# A helical minibinder against ribosomal RNA small subunit methyltransferase D

The starting design is a 68-residue minibinder that lays two helices against its target, ribosomal RNA small subunit methyltransferase D from Pseudomonadota. All structures here are computed, and every effect on binding is a prediction drawn from them, not a measurement.

Target sequence: MSHHKPGQIRIIGGSHRSRLIVVENQPDLRPTGNRIRETLFNWVGPNIVCMRVLDLFAGSGILGFEALSRGAAHVTFVDNSRNAIKTLKTNAADLNFHSLSIVQSRAEDFVQNCDETFDLIFIDPPFASDAIQRINGIITAATHPGTLIYREFAKNQQPPEPDKQYFSCLKQKSGGQVNYQLWKRHE

Starting binder sequence: QEETEDDYTPEQRELDKRYIELEEKMYELDEKIKEYKKSGENPEAERKAEEEHDRLGAEVLEILRKLQ

The predicted pose of the binder on its target:
Amino acid sequence: MSHHKPGQIRIIGGSHRSRLIVVENQPDLRPTGNRIRETLFNWVGPNIVCMRVLDLFAGSGILGFEALSRGAAHVTFVDNSRNAIKTLKTNAADLNFHSLSIVQSRAEDFVQNCDETFDLIFIDPPFASDAIQRINGIITAATHPGTLIYREFAKNQQPPEPDKQYFSCLKQKSGGQVNYQLWKRHE
Amino acid sequence: QEETEDDYTPEQRELDKRYIELEEKMYELDEKIKEYKKSGENPEAERKAEEEHDRLGAEVLEILRKLQ
């Protein structure tokens, strides 16, 4: 019997270290993505414990599930894709995670209608997307002073910076074909 | 096949090769553990497989930190 075998990514640290989650079409065992994720969570450090987290382009949920594994109090997963929502629900059930919300929505609509702010926000859209530009102008409403924003984008992109009246860049690195940054809202 | 090799130093290439080797071993152990849990008939083999899996996972984490 022949079937398409979905890809798998491993949670790197925390209570669910080494557990696998399902992703679409990722058969590659290369460490690049895991290296970047370990760097991100080292940047956030032990402050992840008890954070409320928004995974705004969740996909398989690897960033949000990593946050839960490391002690985040709650993760809201947002994705517009019906298939991504199904994958998120399957992975959450398989990992026995419960401190989460899974929302099918466009990222812009979620942010504009959201009544809550978050301690940590992941902005990791598909690389062909201009979503960082679209979110940049509205994301402040989902933040409070102290909020951390992680942004990941292709090296050949030049997205606008967050509003420097409210945000400062704490960390920035390049690796593989991506740039990744941690920003903090200071006011 | 991958353009990442153009970005790696010699040291990073060695760590990348070791990482891939460990992940392959861990994947094999994942399948064995799944089968042991399904049958329930060999708890000693299951325990030993889980111990080795955890050991390899710790080494994988150390490699990732060196590749940062």

On the binder's first helix, Glu23 and Asp30 form salt bridges with target Arg10, and Met26 rests against the same arginine. Tyr19 lies on target Arg30 and Pro31 and hydrogen-bonds to target Asn34. On the second helix, Asp54 pairs with target Arg17 and Arg65 with target Glu38, while Leu64 nestles among target Ile12, Pro31, Asn34 and Arg35.

Each design is made from, and compared with, the best so far, called the reference. Residues belong to the binder unless marked as the target's.

## 1. Met26Asp + Tyr27Asn

The predicted effect of Met26Asp + Tyr27Asn on binding is negative. In the reference's first helix, Met26 leans on target Arg10 and Tyr27 grazes target Gln8 and Arg10. With two short polar replacements, the binder finds no reliable placement. Lost packing may be responsible, though neither swap can be blamed alone.

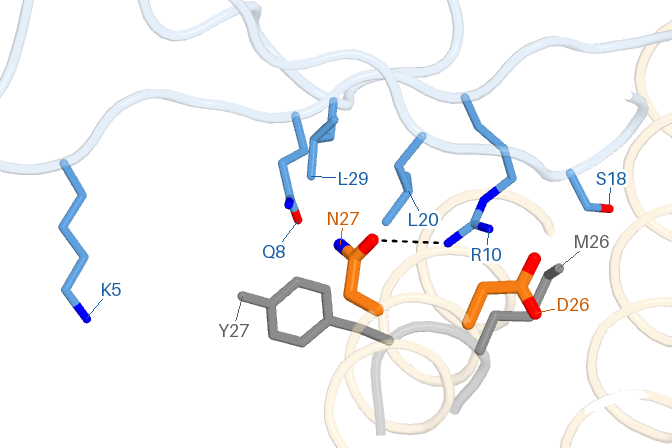
Met26Asp and Tyr27Asn near target Gln8, Arg10 and Ser18, with old side chains in gray, new ones in orange and target residues in blue. The close-ups each come from a single predicted structure, whose polar contacts are dashed; the description keeps to bonds found in a majority of the models.

## 2. Glu24Asp + Leu67Pro

Modelling Glu24Asp + Leu67Pro against the target places it about level with the reference. Position 24 gives up a faint touch on target Leu29, and position 67, ending the second helix, leaves target Pro31. The binder shifts, losing several other contacts while Gln68 gains one with target Arg35. The starting design remains the reference.

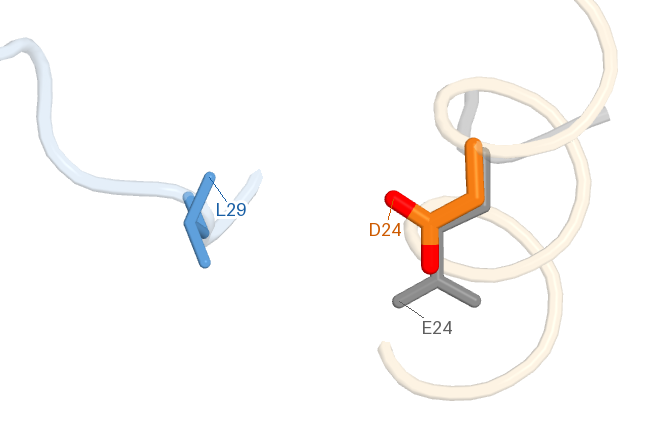
Glu24Asp beside target Leu29.

## 3. Asp7Gln + Ala58Gln

As a variant of the reference, Asp7Gln + Ala58Gln is predicted to be a weaker binder. Loop residue Asp7 has no lasting target contact, and Ala58 on the second helix only brushes target Arg17. The variant has no dependable bound arrangement, which these sparse contacts do not explain.

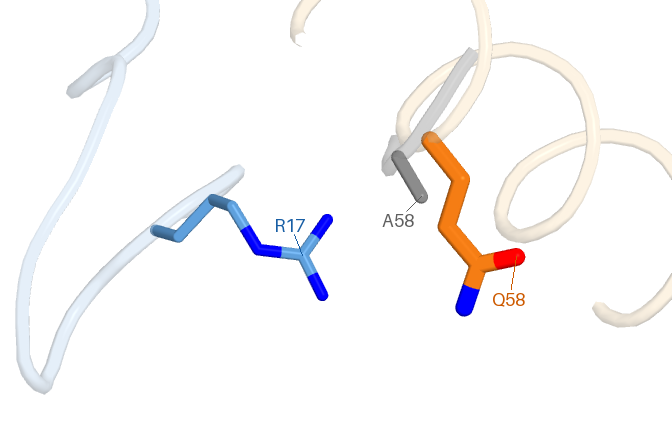
Ala58Gln beside target Arg17.

## 4. Glu23Leu

Glu23Leu is computed to be unfavorable for binding. The first-helix glutamate both packs against target Arg10 and balances its charge, and with leucine the binder's placement becomes uncertain. Loss of the salt bridge is the likely cause.

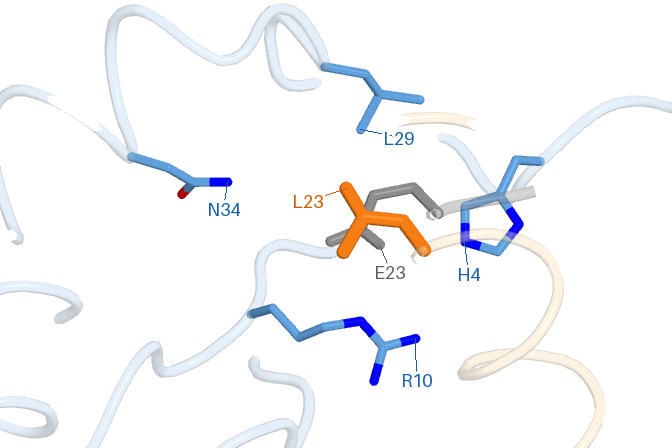
Glu23Leu among target His4, Arg10, Leu29 and Asn34.

## 5. Glu23Met

The modelled effect of Glu23Met on binding is negative. Methionine is longer and more flexible than leucine, yet again no convincing complex emerges. Both replacements are uncharged, which suggests that target Arg10 needs the carboxylate as well as a surface to lie against.

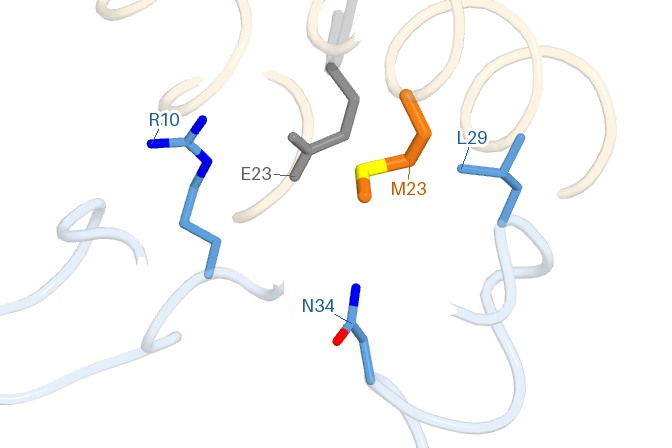
Glu23Met among target Arg10, Leu29 and Asn34.

## 6. Asp7Phe

Computation places Asp7Phe below the reference. An aromatic ring replaces an acid in the N-terminal loop, and the binder no longer docks with certainty. Since Asp7 has no steady partner on the target, the contacts offer no explanation.

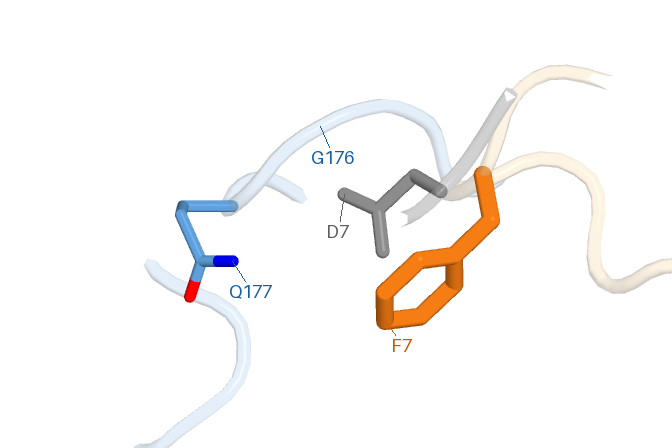
Asp7Phe, laid onto the reference's pose, near target Gly176 and Gln177.

## 7. Glu3Tyr

Glu3Tyr is expected to bind more weakly than the reference. Glu3, in the same loop, also lacks a persistent contact, and the tyrosine variant cannot be placed reliably. The contacts again leave the cause open.

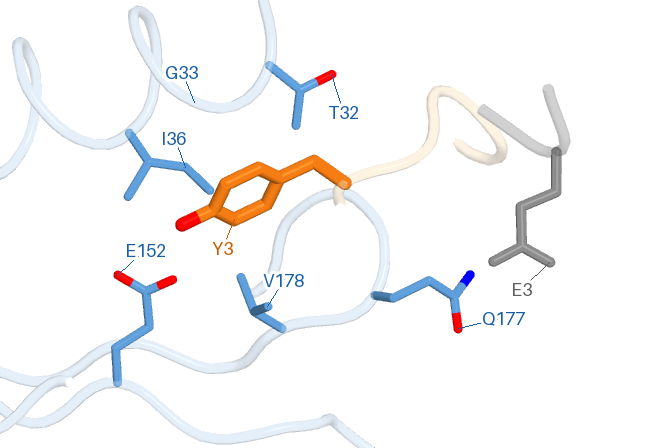
Glu3Tyr, laid onto the reference's pose, near target Thr32, Ile36, Glu152 and Gln177.

## 8. Ala58Glu + Leu67Ala

Ala58Glu + Leu67Ala is predicted to be neutral for binding. On the second helix, Glu58 turns a slight touch on target Arg17 into a salt bridge, while position 67 trades target Pro31 for target Arg35. Asp16 also pairs with target Arg35, but Tyr19 leaves target Arg30 and Gln68 loses its hydrogen bond to target Asn42. Gains and losses may cancel, and neither swap is kept.

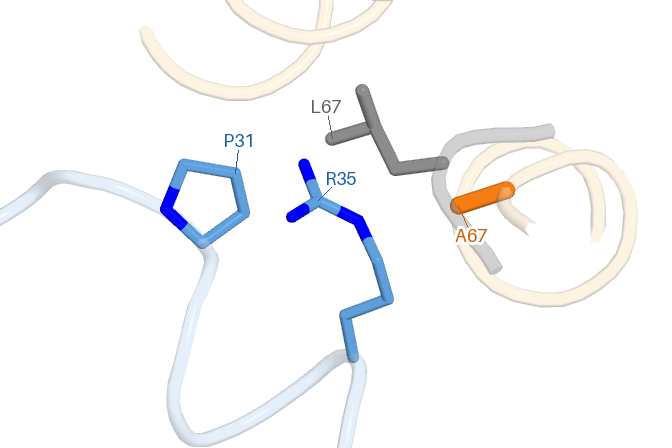
Leu67Ala beside target Pro31 and Arg35.

## 9. Thr4Tyr

The computed effect of Thr4Tyr on binding is neutral. The loop threonine has no stable contact, whereas tyrosine lies against target Arg30 and hydrogen-bonds to it. The cost of ordering a flexible loop may offset this gain. The reference is unchanged.

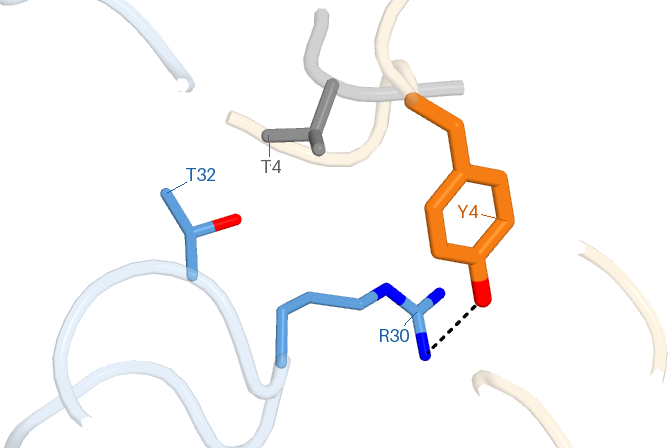
Thr4Tyr beside target Arg30 and Thr32.

## 10. Arg65Tyr

Modelling ranks Arg65Tyr below the reference. Arg65, on the second helix, lies against target Glu38 and forms a salt bridge with it. Tyrosine offers bulk without positive charge, which plausibly explains why the variant has no well-defined binding position.

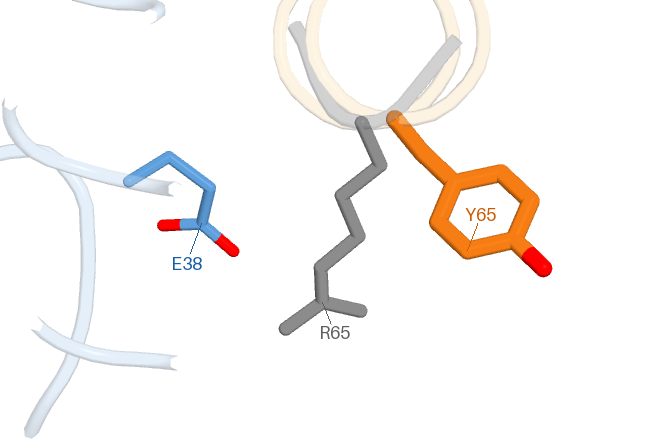
Arg65Tyr beside target Glu38.

## 11. Asp16Ile + Glu24Leu

Relative to the reference, Asp16Ile + Glu24Leu is a weaker predicted binder. On the first helix, Asp16 rests on target Pro31 and Glu24 skims target Leu29. Hydrocarbon side chains might seem to suit these nonpolar partners, but no trustworthy complex results. The two swaps' contributions cannot be separated.

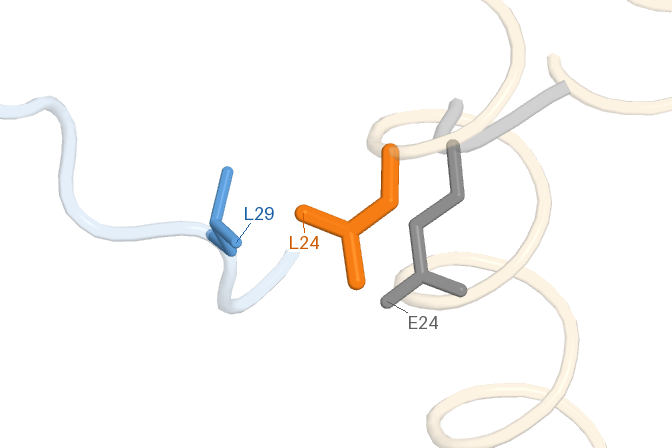
Glu24Leu beside target Leu29.

## 12. His53Leu

His53Leu is predicted to be favorable for binding. This second-helix position keeps its packing against target Ser18 and adds a backbone hydrogen bond to it. Met26, Tyr27 and Leu64 gain contacts with target Ser18, Lys5 and Glu38, respectively, while Tyr19 leaves target Arg30 and Leu67 leaves target Pro31. Leucine's side chain cannot hydrogen-bond, so it probably helps by letting the helix seat differently. This design becomes the reference.

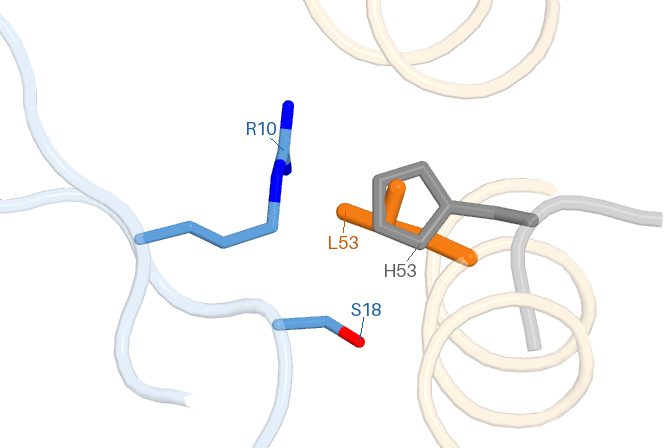
His53Leu beside target Arg10 and Ser18.

## 13. Met26Phe

The predicted effect of Met26Phe on binding is strongly negative. Met26 now fits against both target Arg10 and Ser18, and with phenylalanine no credible docking remains. A rigid ring may be unable to follow a surface that flexible methionine accommodates.

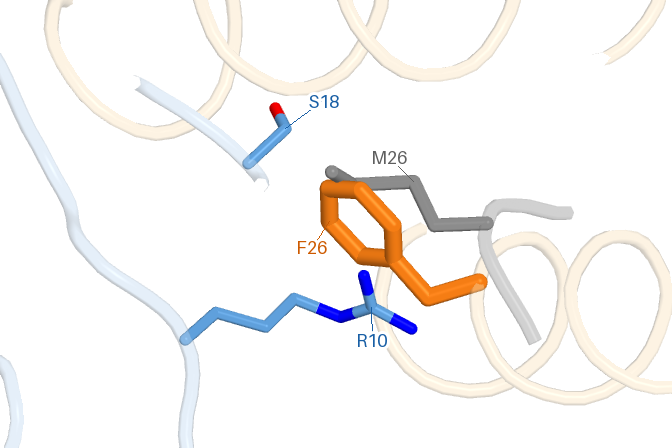
Met26Phe beside target Arg10 and Ser18.

## 14. Glu24Lys + Gln68Met

Computation puts Glu24Lys + Gln68Met above the reference. Glu24 scarcely reaches target Met1, whereas Lys24 packs against target Leu29, presumably through its methylene chain. At the C-terminus, Met68 keeps the contacts with target Glu38 and Thr39 and replaces a hydrogen bond to target Asn42 with packing. Asp16 and Tyr19 engage target Arg30 and Ile20 meets target Leu29, although contacts with target Lys5 and Arg35 lapse. Added nonpolar contact from either swap could account for the gain, and both are carried forward.

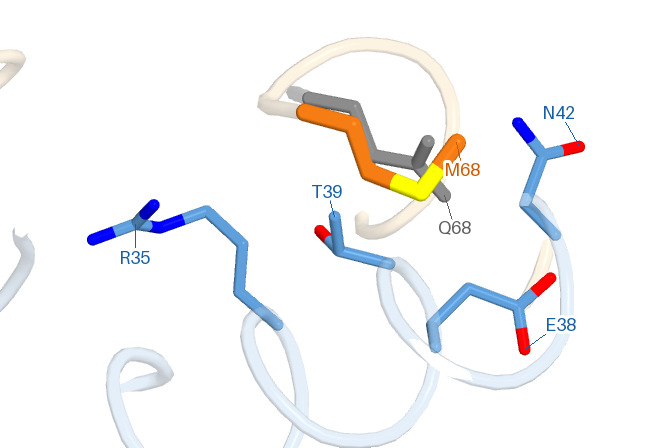
Gln68Met among target Arg35, Glu38, Thr39 and Asn42.

## 15. Tyr19Val + Met26Asn

As a variant of the reference, Tyr19Val + Met26Asn is expected to bind less well. Valine retains none of Tyr19's contacts with target Arg30, Pro31 and Asn34, while Asn26 still lies on target Arg10. Salt bridges from Glu3 to target Lys173 and from Asp16 to target Arg30 also disappear. The missing tyrosine is a plausible cause, but this design does not isolate it.

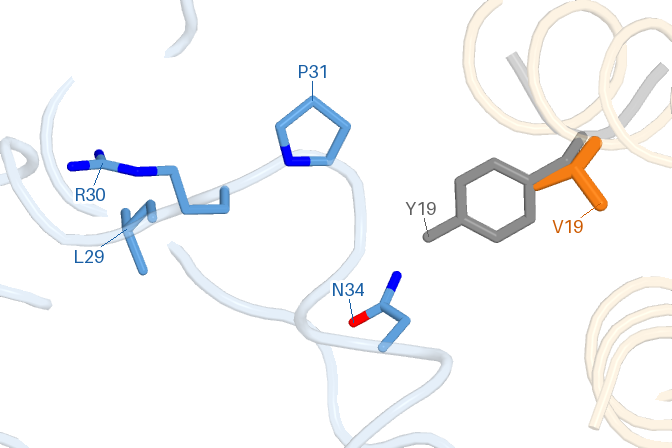
Tyr19Val near target Leu29, Arg30, Pro31 and Asn34.

## 16. Glu3Arg

Glu3Arg is modelled as neutral for binding. Reversing the charge exchanges the loop's salt bridge with target Lys173 for a glancing contact with target Ser174, while Leu61 gains packing against target Ile12. The bridge may contribute little, or the new packing may compensate. The swap is not kept.

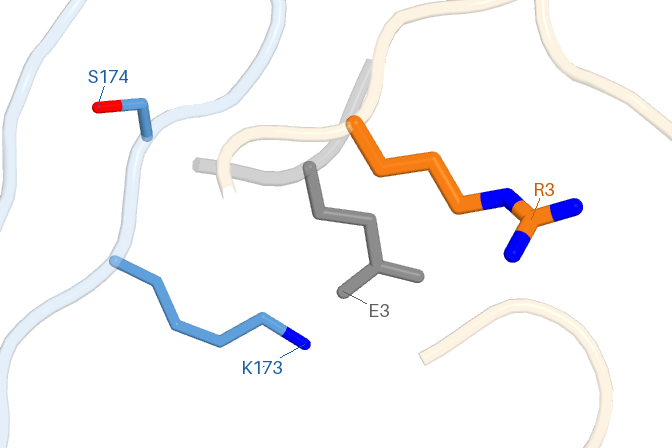
Glu3Arg beside target Lys173 and Ser174.

## 17. Leu61Gln

The computed effect of Leu61Gln on binding is positive. Leucine at this second-helix position simply rests on target Glu38. Glutamine keeps that contact, reaches target Ile12 and hydrogen-bonds to both target Arg17 and Glu38. An amide can accept from arginine and donate to glutamate, which appears to outweigh the contacts lost with target Leu29, Arg30 and Thr32. This design becomes the reference.

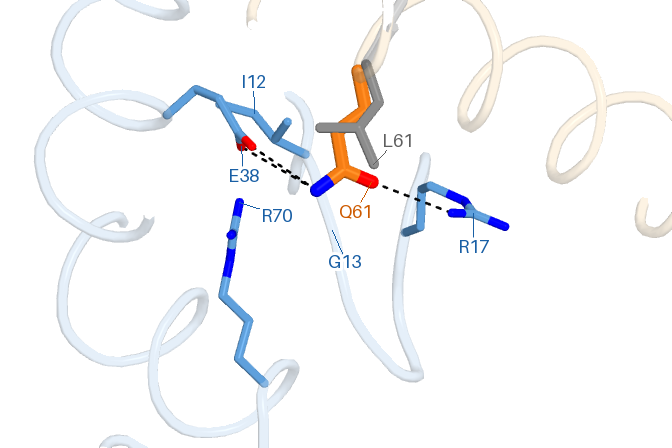
Leu61Gln among target Ile12, Arg17 and Glu38.

## 18. Thr4Asn + Asp16Glu

Modelling places Thr4Asn + Asp16Glu above the reference. Loop position 4 has no regular contact before or after. On the first helix, Glu16 settles against target Pro31, which the shorter aspartate only grazes. Tyr19 regains target Arg30, and Ile20 and Lys24 regain target Leu29. Glutamate's extra reach may help, though the swaps are not tested separately. Both are kept.

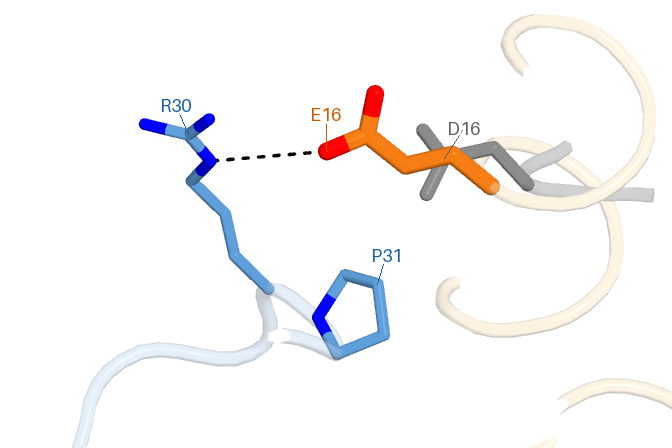
Asp16Glu beside target Arg30 and Pro31.

## The final design

Design 18 is the best overall, carrying Thr4Asn + Asp16Glu + Glu24Lys + His53Leu + Leu61Gln + Gln68Met. Its predicted binding is far better than the starting design's, and its interface is modelled with confidence.

Final binder sequence: QEENEDDYTPEQRELEKRYIELEKKMYELDEKIKEYKKSGENPEAERKAEEELDRLGAEVQEILRKLM

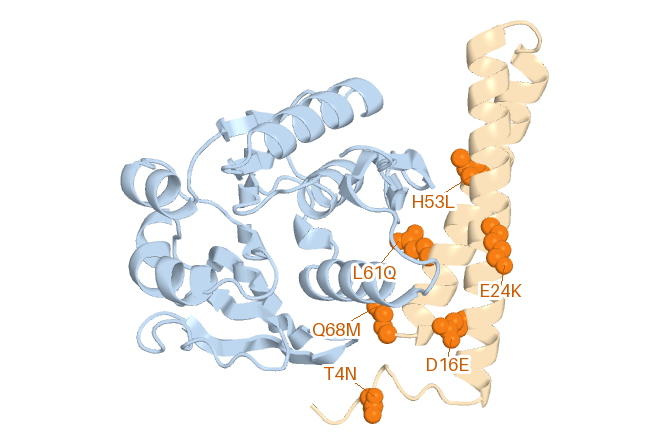
The final complex, with the target in pale blue, the binder in pale orange and side chains that differ from the start as orange spheres.

## What this target wants from a binder

The predictions favor complementary charges on the helices: Glu23 and Asp30 for target Arg10, Asp54 for target Arg17, and Arg65 for target Glu38. Swaps support this at positions 23 and 65, while the other two rest on modelled contacts alone.

Around these charges, they favor tyrosine at 19 against target Arg30, Pro31 and Asn34, flexible methionine at 26, leucine at 53 beside target Ser18, and glutamine at 61 to link target Arg17 and Glu38. Leu64, never varied, supplies broad packing. Long side chains at 16, 24 and 68 appear to suit target Pro31, Leu29 and Asn42, respectively, though each enters the design alongside another swap.

The predictions argue against uncharged replacements at 23 or 65, against shrinking Met26 together with Tyr19 or Tyr27, and especially against phenylalanine at 26. Swaps confined to the N-terminal loop are neutral or harmful in the models, even when they add a contact, so the favored route is to preserve the charge pairs and refine the fit along the two helices.